The target was a START domain-containing protein from Streptomyces, annotated as coenzyme Q-binding protein COQ10: MENTQHTEHTVTAQAPQSVVWEVLTDIENYPNLFGATKSAVITERGDGYEIARLEVDVSGQLQAWTTRRDLDPELGVVAYRQLETAPLVEHMSGEWRALPYGPDRTQIVLTHDFAARQEGADGKVAGKFTHAEAHEMLAGAVERNSTAHLAAVRDEAERRAARAKRAA

The starting design was a 64-residue minibinder: QINITFTLSKEDREEYKKFYRFLLKLFIKAIKKAENPEDGEKAFEKFQELLAELREELREREKR

Structure prediction before any mutation:
């Protein structure tokens, strides 16, 4: 009986799909875009994928995880999954999507598929929470982070597109 | 802006991914063949309509 929550959040950017793609795929720039992300370092690259270690402030606690991203430039999809998860997280995966909606308009989608960990031997998740509490905390963080991350990607893509138009 | 939340079994999640990817491939093909902005917008709108139908079906399964 595994209950995975699926969420999808979207915004529209007034920027070409190619510009949004550049922002999404530049994971080492995420600390400059996402205030909670303190570091993002690629530790491995291969054909069509990368593995990165992220350090993120989650509700006042610095947490770290390892993520794999599979890049599909033809479809405009970055599929991610956590390989080493944070303390509340049983699993987390999803996709960024850059969907062309005109020459200067892109719908950006961010999805999450996630579940909180079950209680351990001490009857708690991360030594403090019931499973239900951990799930609600994780779901809240996903909602807040999705909204903030989409706005940041949109704003950066629009900023880059505006600079490109002035230079042209 | 659309914010969507639902609970999925492993099987429903895999099915959603397969149909989504199929629809996405059709959409990208249509965008590449579009000869004007209007055709591109129609392709995008159709893609969103089909996704909305897929999501509604999954929500009905969640309610049982």
């Amino acid at each position: 009986m595994e209950n995975t929550q699926h969420t999808e959040h979207t915004v529209t950017a007034q920027a070409p799909q190619s510009v949004v793609w550049e922002v999404l795929t530049d994971i080492e720039n995420y600390p400059n875009l996402f205030g909670a992300t303190k570091s993002a370092v690629i530790t491995e690259r291969g054909d069509g994928y990368e593995i990165a270690r992220l350090e993120v402030d989650v509700s006042g606690q610095l947490q770290a995880w390892t993520t794999r991203r599979d890049l599909d430039p033809e479809l405009g999809v970055v599929a991610y999954r956590q390989l080493e998860t944070a303390p509340l997280v049983e699993h987390m995966s999803g996709e960024w999507r850059a969907l062309p909606y005109g020459p200067d308009r892109t719908q950006i989608v961010l999805t999450h598929d996630f579940a909180a960990r079950q209680e351990g031997a001490d009857g708690k998740v991360a030594g403090k929470f019931t499973h239900a509490e951990a799930h609600e905390m994780l779901a809240g963080a996903v909602e807040r982070n999705s909204t903030a991350h989409l706005a940041a990607v949109r704003d950066e893509a629009e900023r880059r597109a505006a600079r490109a138009k002035r230079a042209a | 802006q659309i914010n969507i939340t639902f609970t999925l079994s492993k099987e429903d999640r895999e099915e959603y991914k397969k149909f989504y990817r199929f629809l996405l491939k059709l959409f990208i093909k249509a965008i590449k063949k579009a000869e004007n902005p209007e055709d591109g917008e129609k392709a995008f709108e159709k893609f969103q309509e089909l996704l909305a139908e897929l999501r509604e079906e999954l929500r009905e399964r969640e309610k049982r």

The site ran across a sheet of the target. The binder's short strand paired with the target's edge strand through Thr4, His6 and Glu8. Its two helices lay against a mixed surface, with the target's charged Glu95 and Arg97 alongside its greasier Leu75, Leu99, Pro100 and Tyr101. All the structures and binding effects that follow were inferred by computation, not observed. The starting design served as the current lead until a variant outranked it.

The first variant combined L8V, K32T and F44W, and predicted affinity fell sharply. Val8 kept the strand pairing, but its side chain touched target Thr4 instead of His6. Thr32 gave up a salt bridge to target Glu74. The larger Trp44 added target Leu99 to its neighbours Tyr101 and Gln107, so more contact there did not ensure a better design.

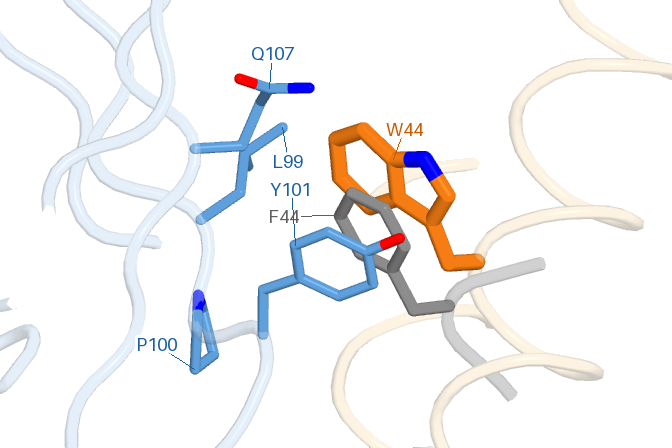
F44W is shown near target Leu99, Pro100, Tyr101 and Gln107, with the old side chain gray, the new one orange and target residues blue. The close-ups each come from a single predicted structure, whose polar contacts are dashed; the text counts only contacts that most of the models share.

R13Q, F44Q and L58F together gave a predicted loss. On the first helix, Gln13 hydrogen-bonded to target Asp113 but left Thr4. On the second, Gln44 kept target Tyr101 but lost Gln107, perhaps missing the ring's broad surface. Position 58 made no lasting contact either way.

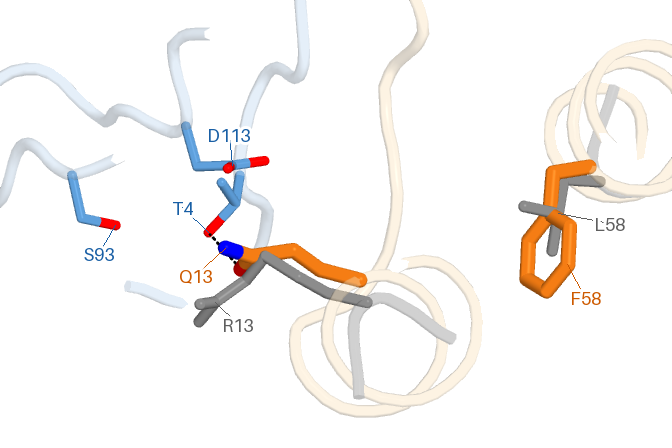
R13Q and L58F are shown with target Thr4, Ser93 and Asp113.

With Y16M, I28M and F44N, the binder was much less likely to bind, by the model. Met16 still touched target His6 but, lacking a hydroxyl, lost the hydrogen bond to Glu8. Met28 reached target Leu75 as well as Pro100. Asn44 traded packing on target Gln107 for a hydrogen bond to the Pro100 backbone.

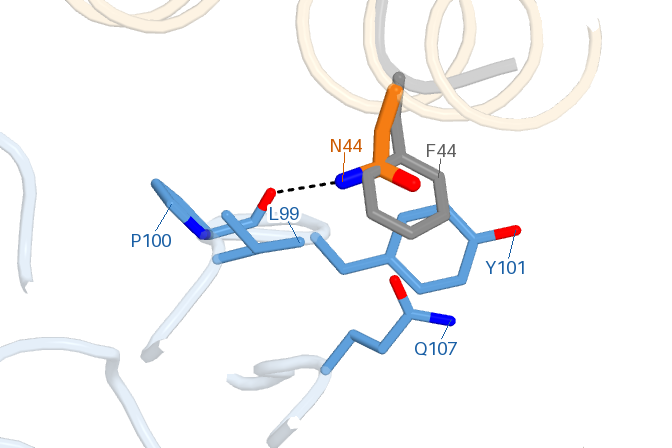
F44N is shown beside target Leu99, Pro100, Tyr101 and Gln107.

Pairing F27Y with F44L was expected to reduce affinity. Tyr27, on the first helix, stayed against target Pro100 and added a hydrogen bond to its backbone. Leu44 retained only target Tyr101, and the binder's Gln48 lost its bond to Gln107. Weaker contact around that glutamine may have outweighed the addition.

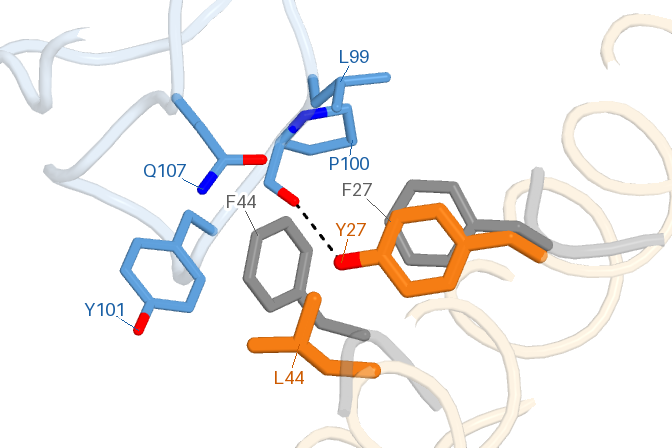
F44L and F27Y are shown with target Leu99, Pro100, Tyr101 and Gln107.

L24Q with F47M left predicted affinity about level. Gln24 still rested on target Leu75, while also bonding to its backbone and reaching Leu99. Met47 only grazed that Leu99, where phenylalanine had packed. Gains and losses may have cancelled, and the lead stood.

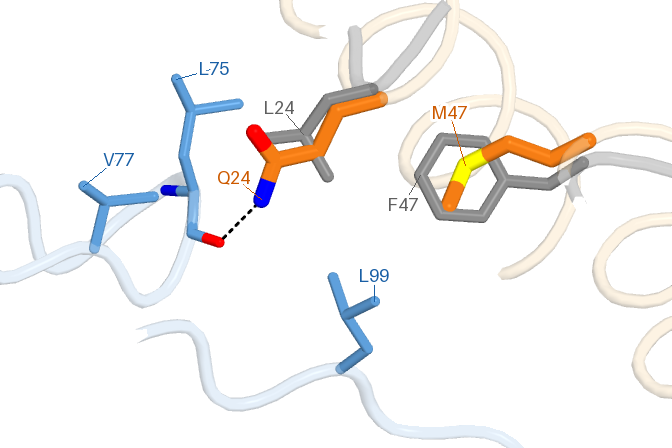
L24Q and F47M are shown near target Leu75, Val77 and Leu99.

A variant carrying R21N, F27W and F44Y ranked far worse. Short, neutral Asn21 could not replace arginine's salt bridge to target Glu95. The enlarged rings also changed partners: Trp27 moved from target Pro100 to Tyr101, while Tyr44 left Tyr101 and hydrogen-bonded to Gln107.

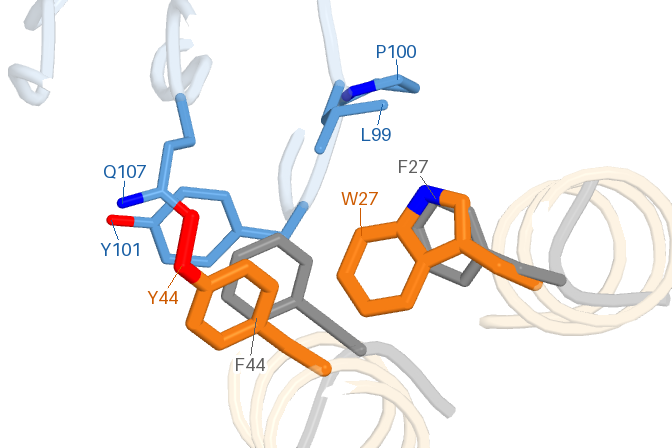
F44Y and F27W are shown against target Leu99, Pro100, Tyr101 and Gln107.

R21E, F44N and R55L brought a large predicted loss. Removing the arginines broke their salt bridges to target Glu95 and Glu8, plausibly costly on this acidic stretch of sheet. Asn44 again bonded to the backbone of target Pro100, and the binder's Ile2 lost its hold on target Thr10.

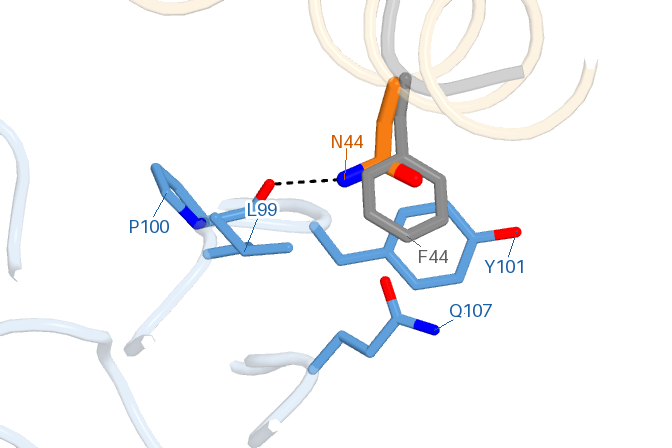
F44N is shown among target Leu99, Pro100, Tyr101 and Gln107.

Predicted affinity fell with N3L and Y16K. Leu3, in the binder's opening loop, touched target His9 as asparagine had. Lys16 formed a salt bridge with target Glu8, but lost the ring's packing on His6 and put a positive charge near Arg97. That repulsion may have offset the new attraction.

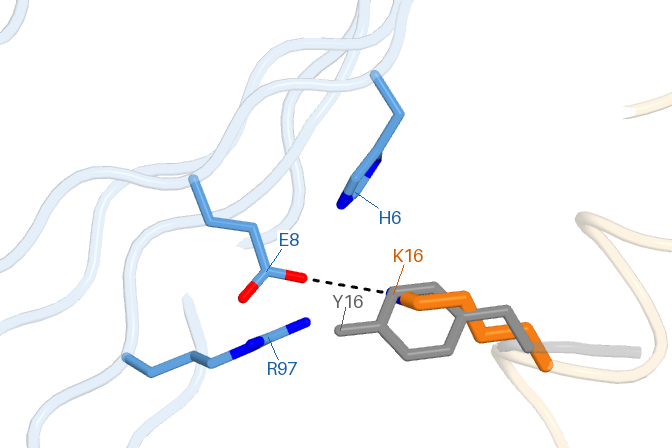
Y16K is shown with target His6, Glu8 and Arg97.

The conservative pair I2V and Y16F also ranked worse. Val2 kept only part of the backbone bonding to target Thr10. Phe16 preserved the packing on target His6 but lost contact with Glu8, suggesting that tyrosine's hydroxyl mattered, although its effect was not isolated.

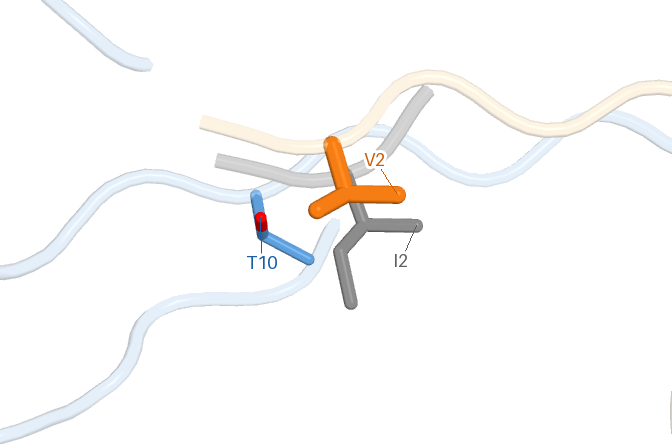
I2V is shown next to target Thr10.

R13L with I28M produced a predicted gain. Leu13 kept arginine's contacts with target Thr4 and Asp113 and added His6, while the binder's Lys17 formed a salt bridge to Asp113. Met28 again spanned target Leu75 and Pro100, and the binder's Phe27 and Pro37 picked up target Leu99 and Pro103. Broader nonpolar packing was a plausible cause, though neither mutation could be credited alone. Both were carried forward in the new current lead.

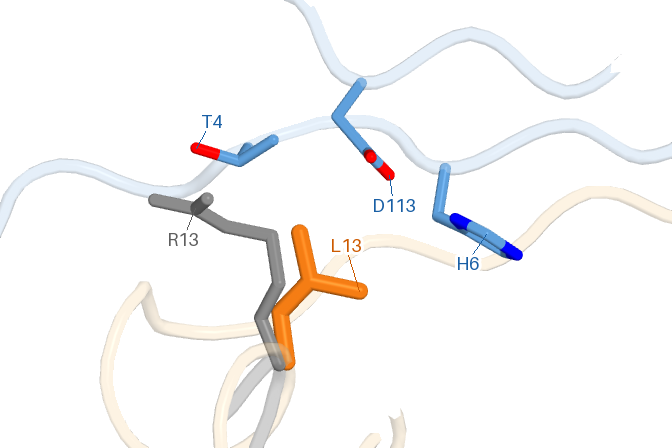
R13L is shown with target Thr4, His6 and Asp113.

Adding N3R and I4V to that lead was expected to reduce affinity. Arg3 kept target His9 and reached Glu143, on a helix, to form a salt bridge. Val4 maintained the strand pairing with target Glu8. The binder's Thr5 and Ile31 lost some packing, but the contacts did not clearly explain the decline.

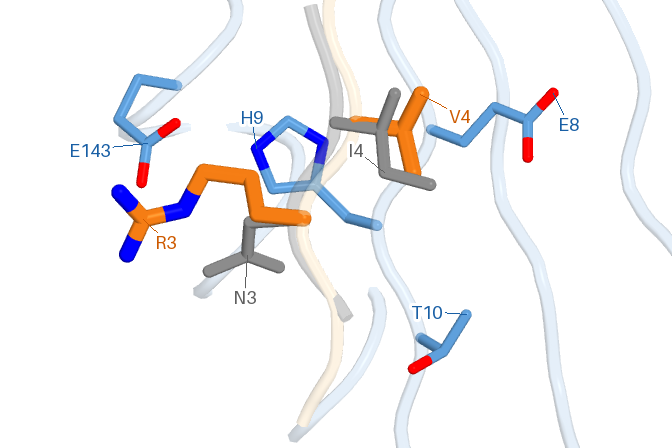
N3R and I4V are shown near target Glu8, His9, Thr10 and Glu143.

N3T, L8K and L13F made binding far less likely, by the model. Thr3 only brushed its neighbours, and Phe13 kept target Thr4 and His6 but lost Asp113. Lys8 no longer paired with the backbone of target Thr4, and the binder's Thr7 left target Asn3, suggesting that this end of the strand had frayed.

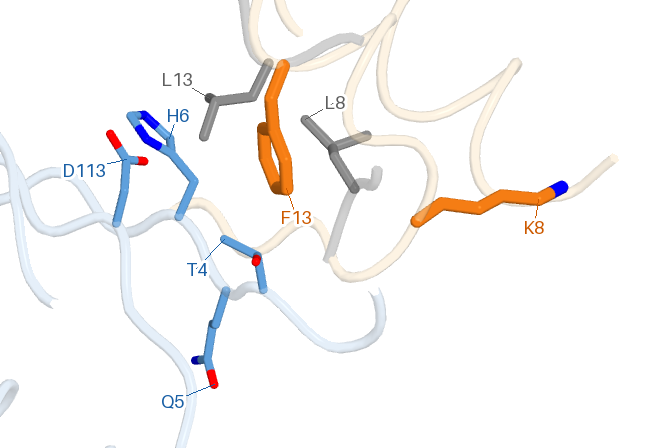
L13F and L8K are shown with target Thr4, Gln5, His6 and Asp113.

The combination of K10E, F27L and E45L gave a predicted loss. Glu10 dropped lysine's contact with target His91, while Leu45 settled against target Tyr101. Leu27 lost touch with both target Leu99 and Pro100, as though that patch needed the reach of a ring.

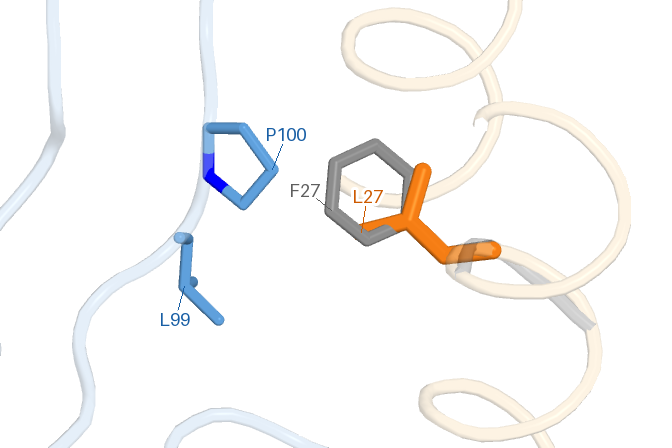
F27L is shown beside target Leu99 and Pro100.

With N3W, Y16E and K17P, predicted affinity dropped steeply. The model could not place this binder reliably, so its contacts could not be read. On chemical grounds, Glu16 might have repelled target Glu8, while Pro17 removed the partner of target Asp113 and could have distorted the first helix.

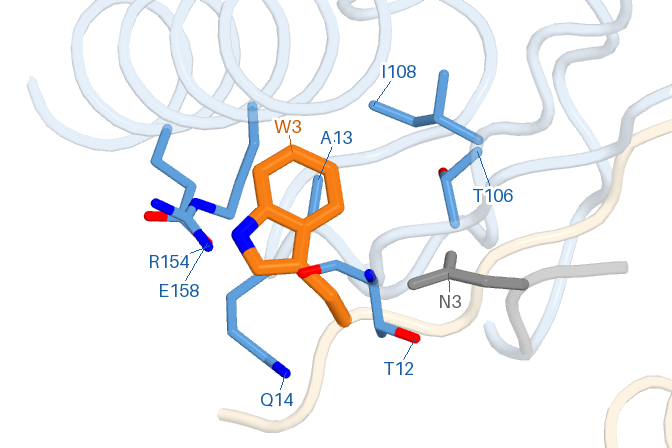
N3W is shown with the variant laid onto the earlier design's pose, near target Thr12, Gln14, Thr106, Ile108, Arg154 and Glu158.

I4V, L8I and F44H together ranked worse. Both mutated strand positions kept their backbone pairing, though the binder's Leu13 left target Thr4. His44 retained phenylalanine's partners, added target Leu99 and hydrogen-bonded to Gln107 and the Pro100 backbone. These richer contacts offered no clear explanation for the predicted loss.

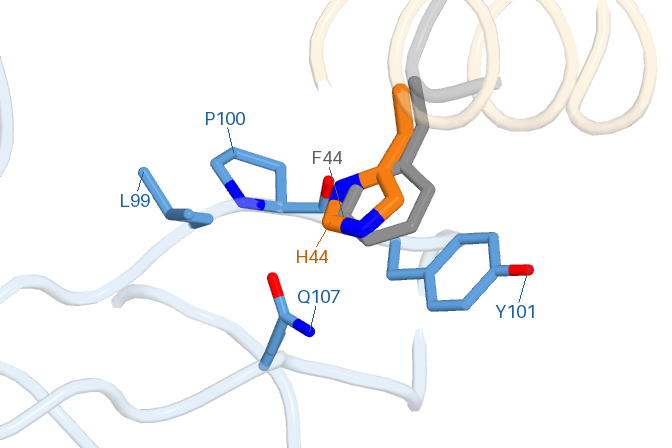
F44H is shown with target Leu99, Pro100, Tyr101 and Gln107.

Predicted affinity rose with I2K, T5S and G40I. Lys2 lost the backbone bonds to target Thr10, and Ser5 exchanged packing on target Gln5 and Thr7 for a hydrogen bond to Gln5. On the second helix, where glycine had made no stable contact, Ile40 packed against target Pro100, Tyr101 and Gly102. Covering that turn was an appealing explanation, though not tested alone. All three mutations joined the current lead.

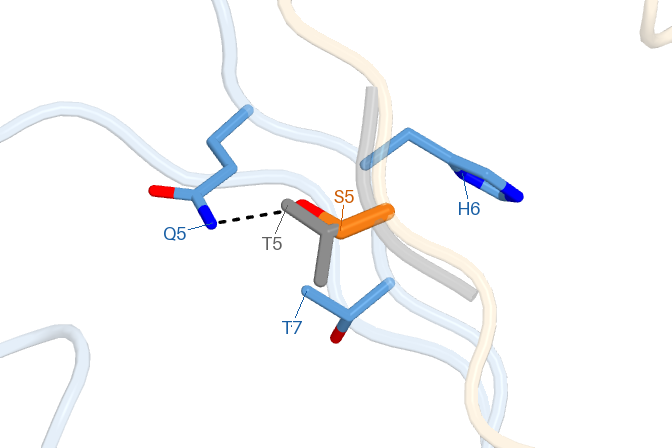
T5S is shown near target Gln5, His6 and Thr7.

N3R with R55T made little predicted difference and was not kept. Arg3 turned asparagine's hydrogen bond to target Glu143 into a salt bridge. Thr55 gave up the bridge to target Glu8, but also removed a positive charge from beside target Arg97, so the effects may have balanced.

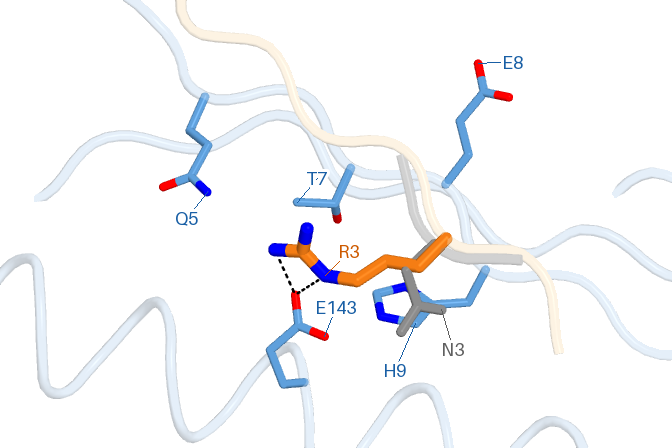
N3R is shown with target Gln5, Thr7, Glu8, His9 and Glu143.

N3R with F44N likewise ranked level with the lead, which stayed in place. Arg3 again bridged to target Glu143. Asn44 touched target Tyr101 and hydrogen-bonded to both Gln107 and the Pro100 backbone. Asparagine had earlier accompanied large predicted losses; either those owed much to the other mutations, or changes such as Ile40 and Arg3 now compensated.

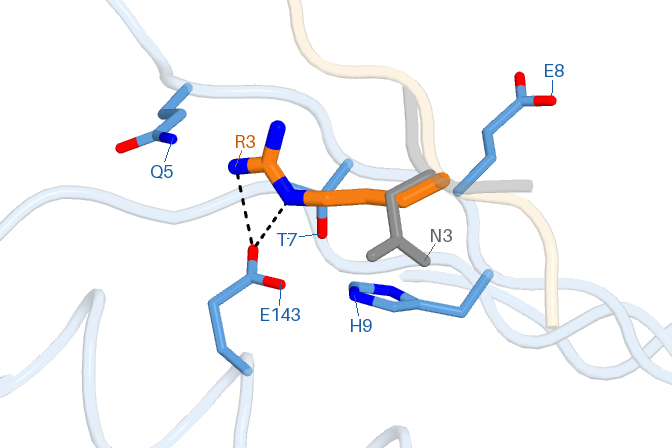
N3R is shown among target Gln5, Thr7, Glu8, His9 and Glu143.

S5N and I40L were expected to reduce affinity greatly. Asn5 kept the hydrogen bond to target Gln5 and added contact with Thr7. Leu40, branching farther from the backbone than isoleucine, left target Pro100 and Tyr101 for Gly102 and Pro103. That shift suggested shape mattered as well as hydrophobicity, though Asn5 may have contributed.

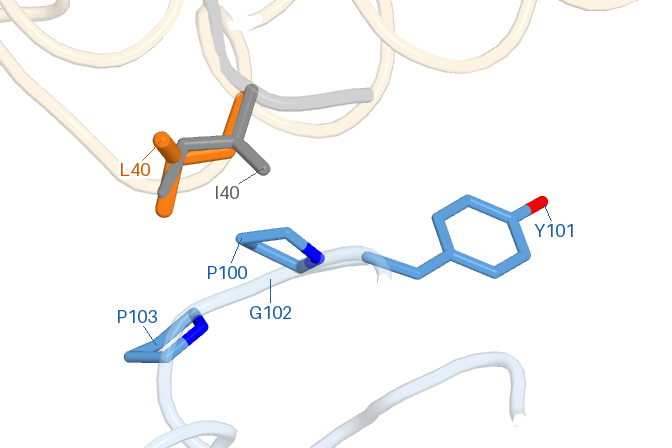
I40L is shown against target Pro100, Tyr101, Gly102 and Pro103.

The best design overall carried I2K, T5S, R13L, I28M and G40I. It ranked far better than the start, with a confidently predicted interface: QKNISFTLSKEDLEEYKKFYRFLLKLFMKAIKKAENPEDIEKAFEKFQELLAELREELREREKR

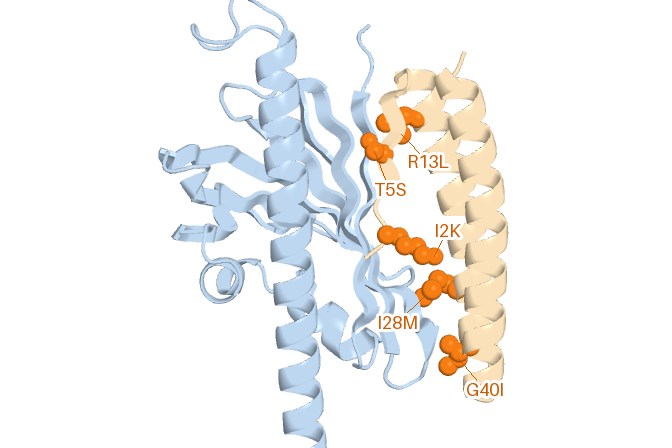
The whole final complex is shown with the target pale blue, the binder pale orange and the side chains that differ from the start as orange spheres.

What did this target want? Since mutations always came in groups, preferences at single positions remained inferences. The predictions favored an intact strand, with binder Ile4, Phe6 and Leu8 paired to target Glu8, His6 and Thr4, and a small polar Ser5 facing target Gln5. Beside it, they favored leucine at 13 over target Thr4 and His6, and tyrosine at 16, whose ring met target His6 and whose hydroxyl met Glu8. Binder Lys17 and Arg21 supplied positive partners for target Asp113 and Glu95, while Tyr20, never varied, engaged target Arg97.

Across target Leu75 and the stretch from Leu99 to Gly102, the predictions favored well-fitted nonpolar side chains: a ring at binder position 27, flexible methionine at 28 and branched isoleucine at 40. No variant that replaced Phe44 ranked better, although asparagine was tolerated in one setting. The changes to avoid, by the model, were those that came with loosened strand pairing, loss of Tyr16 or Arg21, or withdrawal from target Pro100. An extra hydrogen bond or salt bridge was not enough to promise a predicted gain.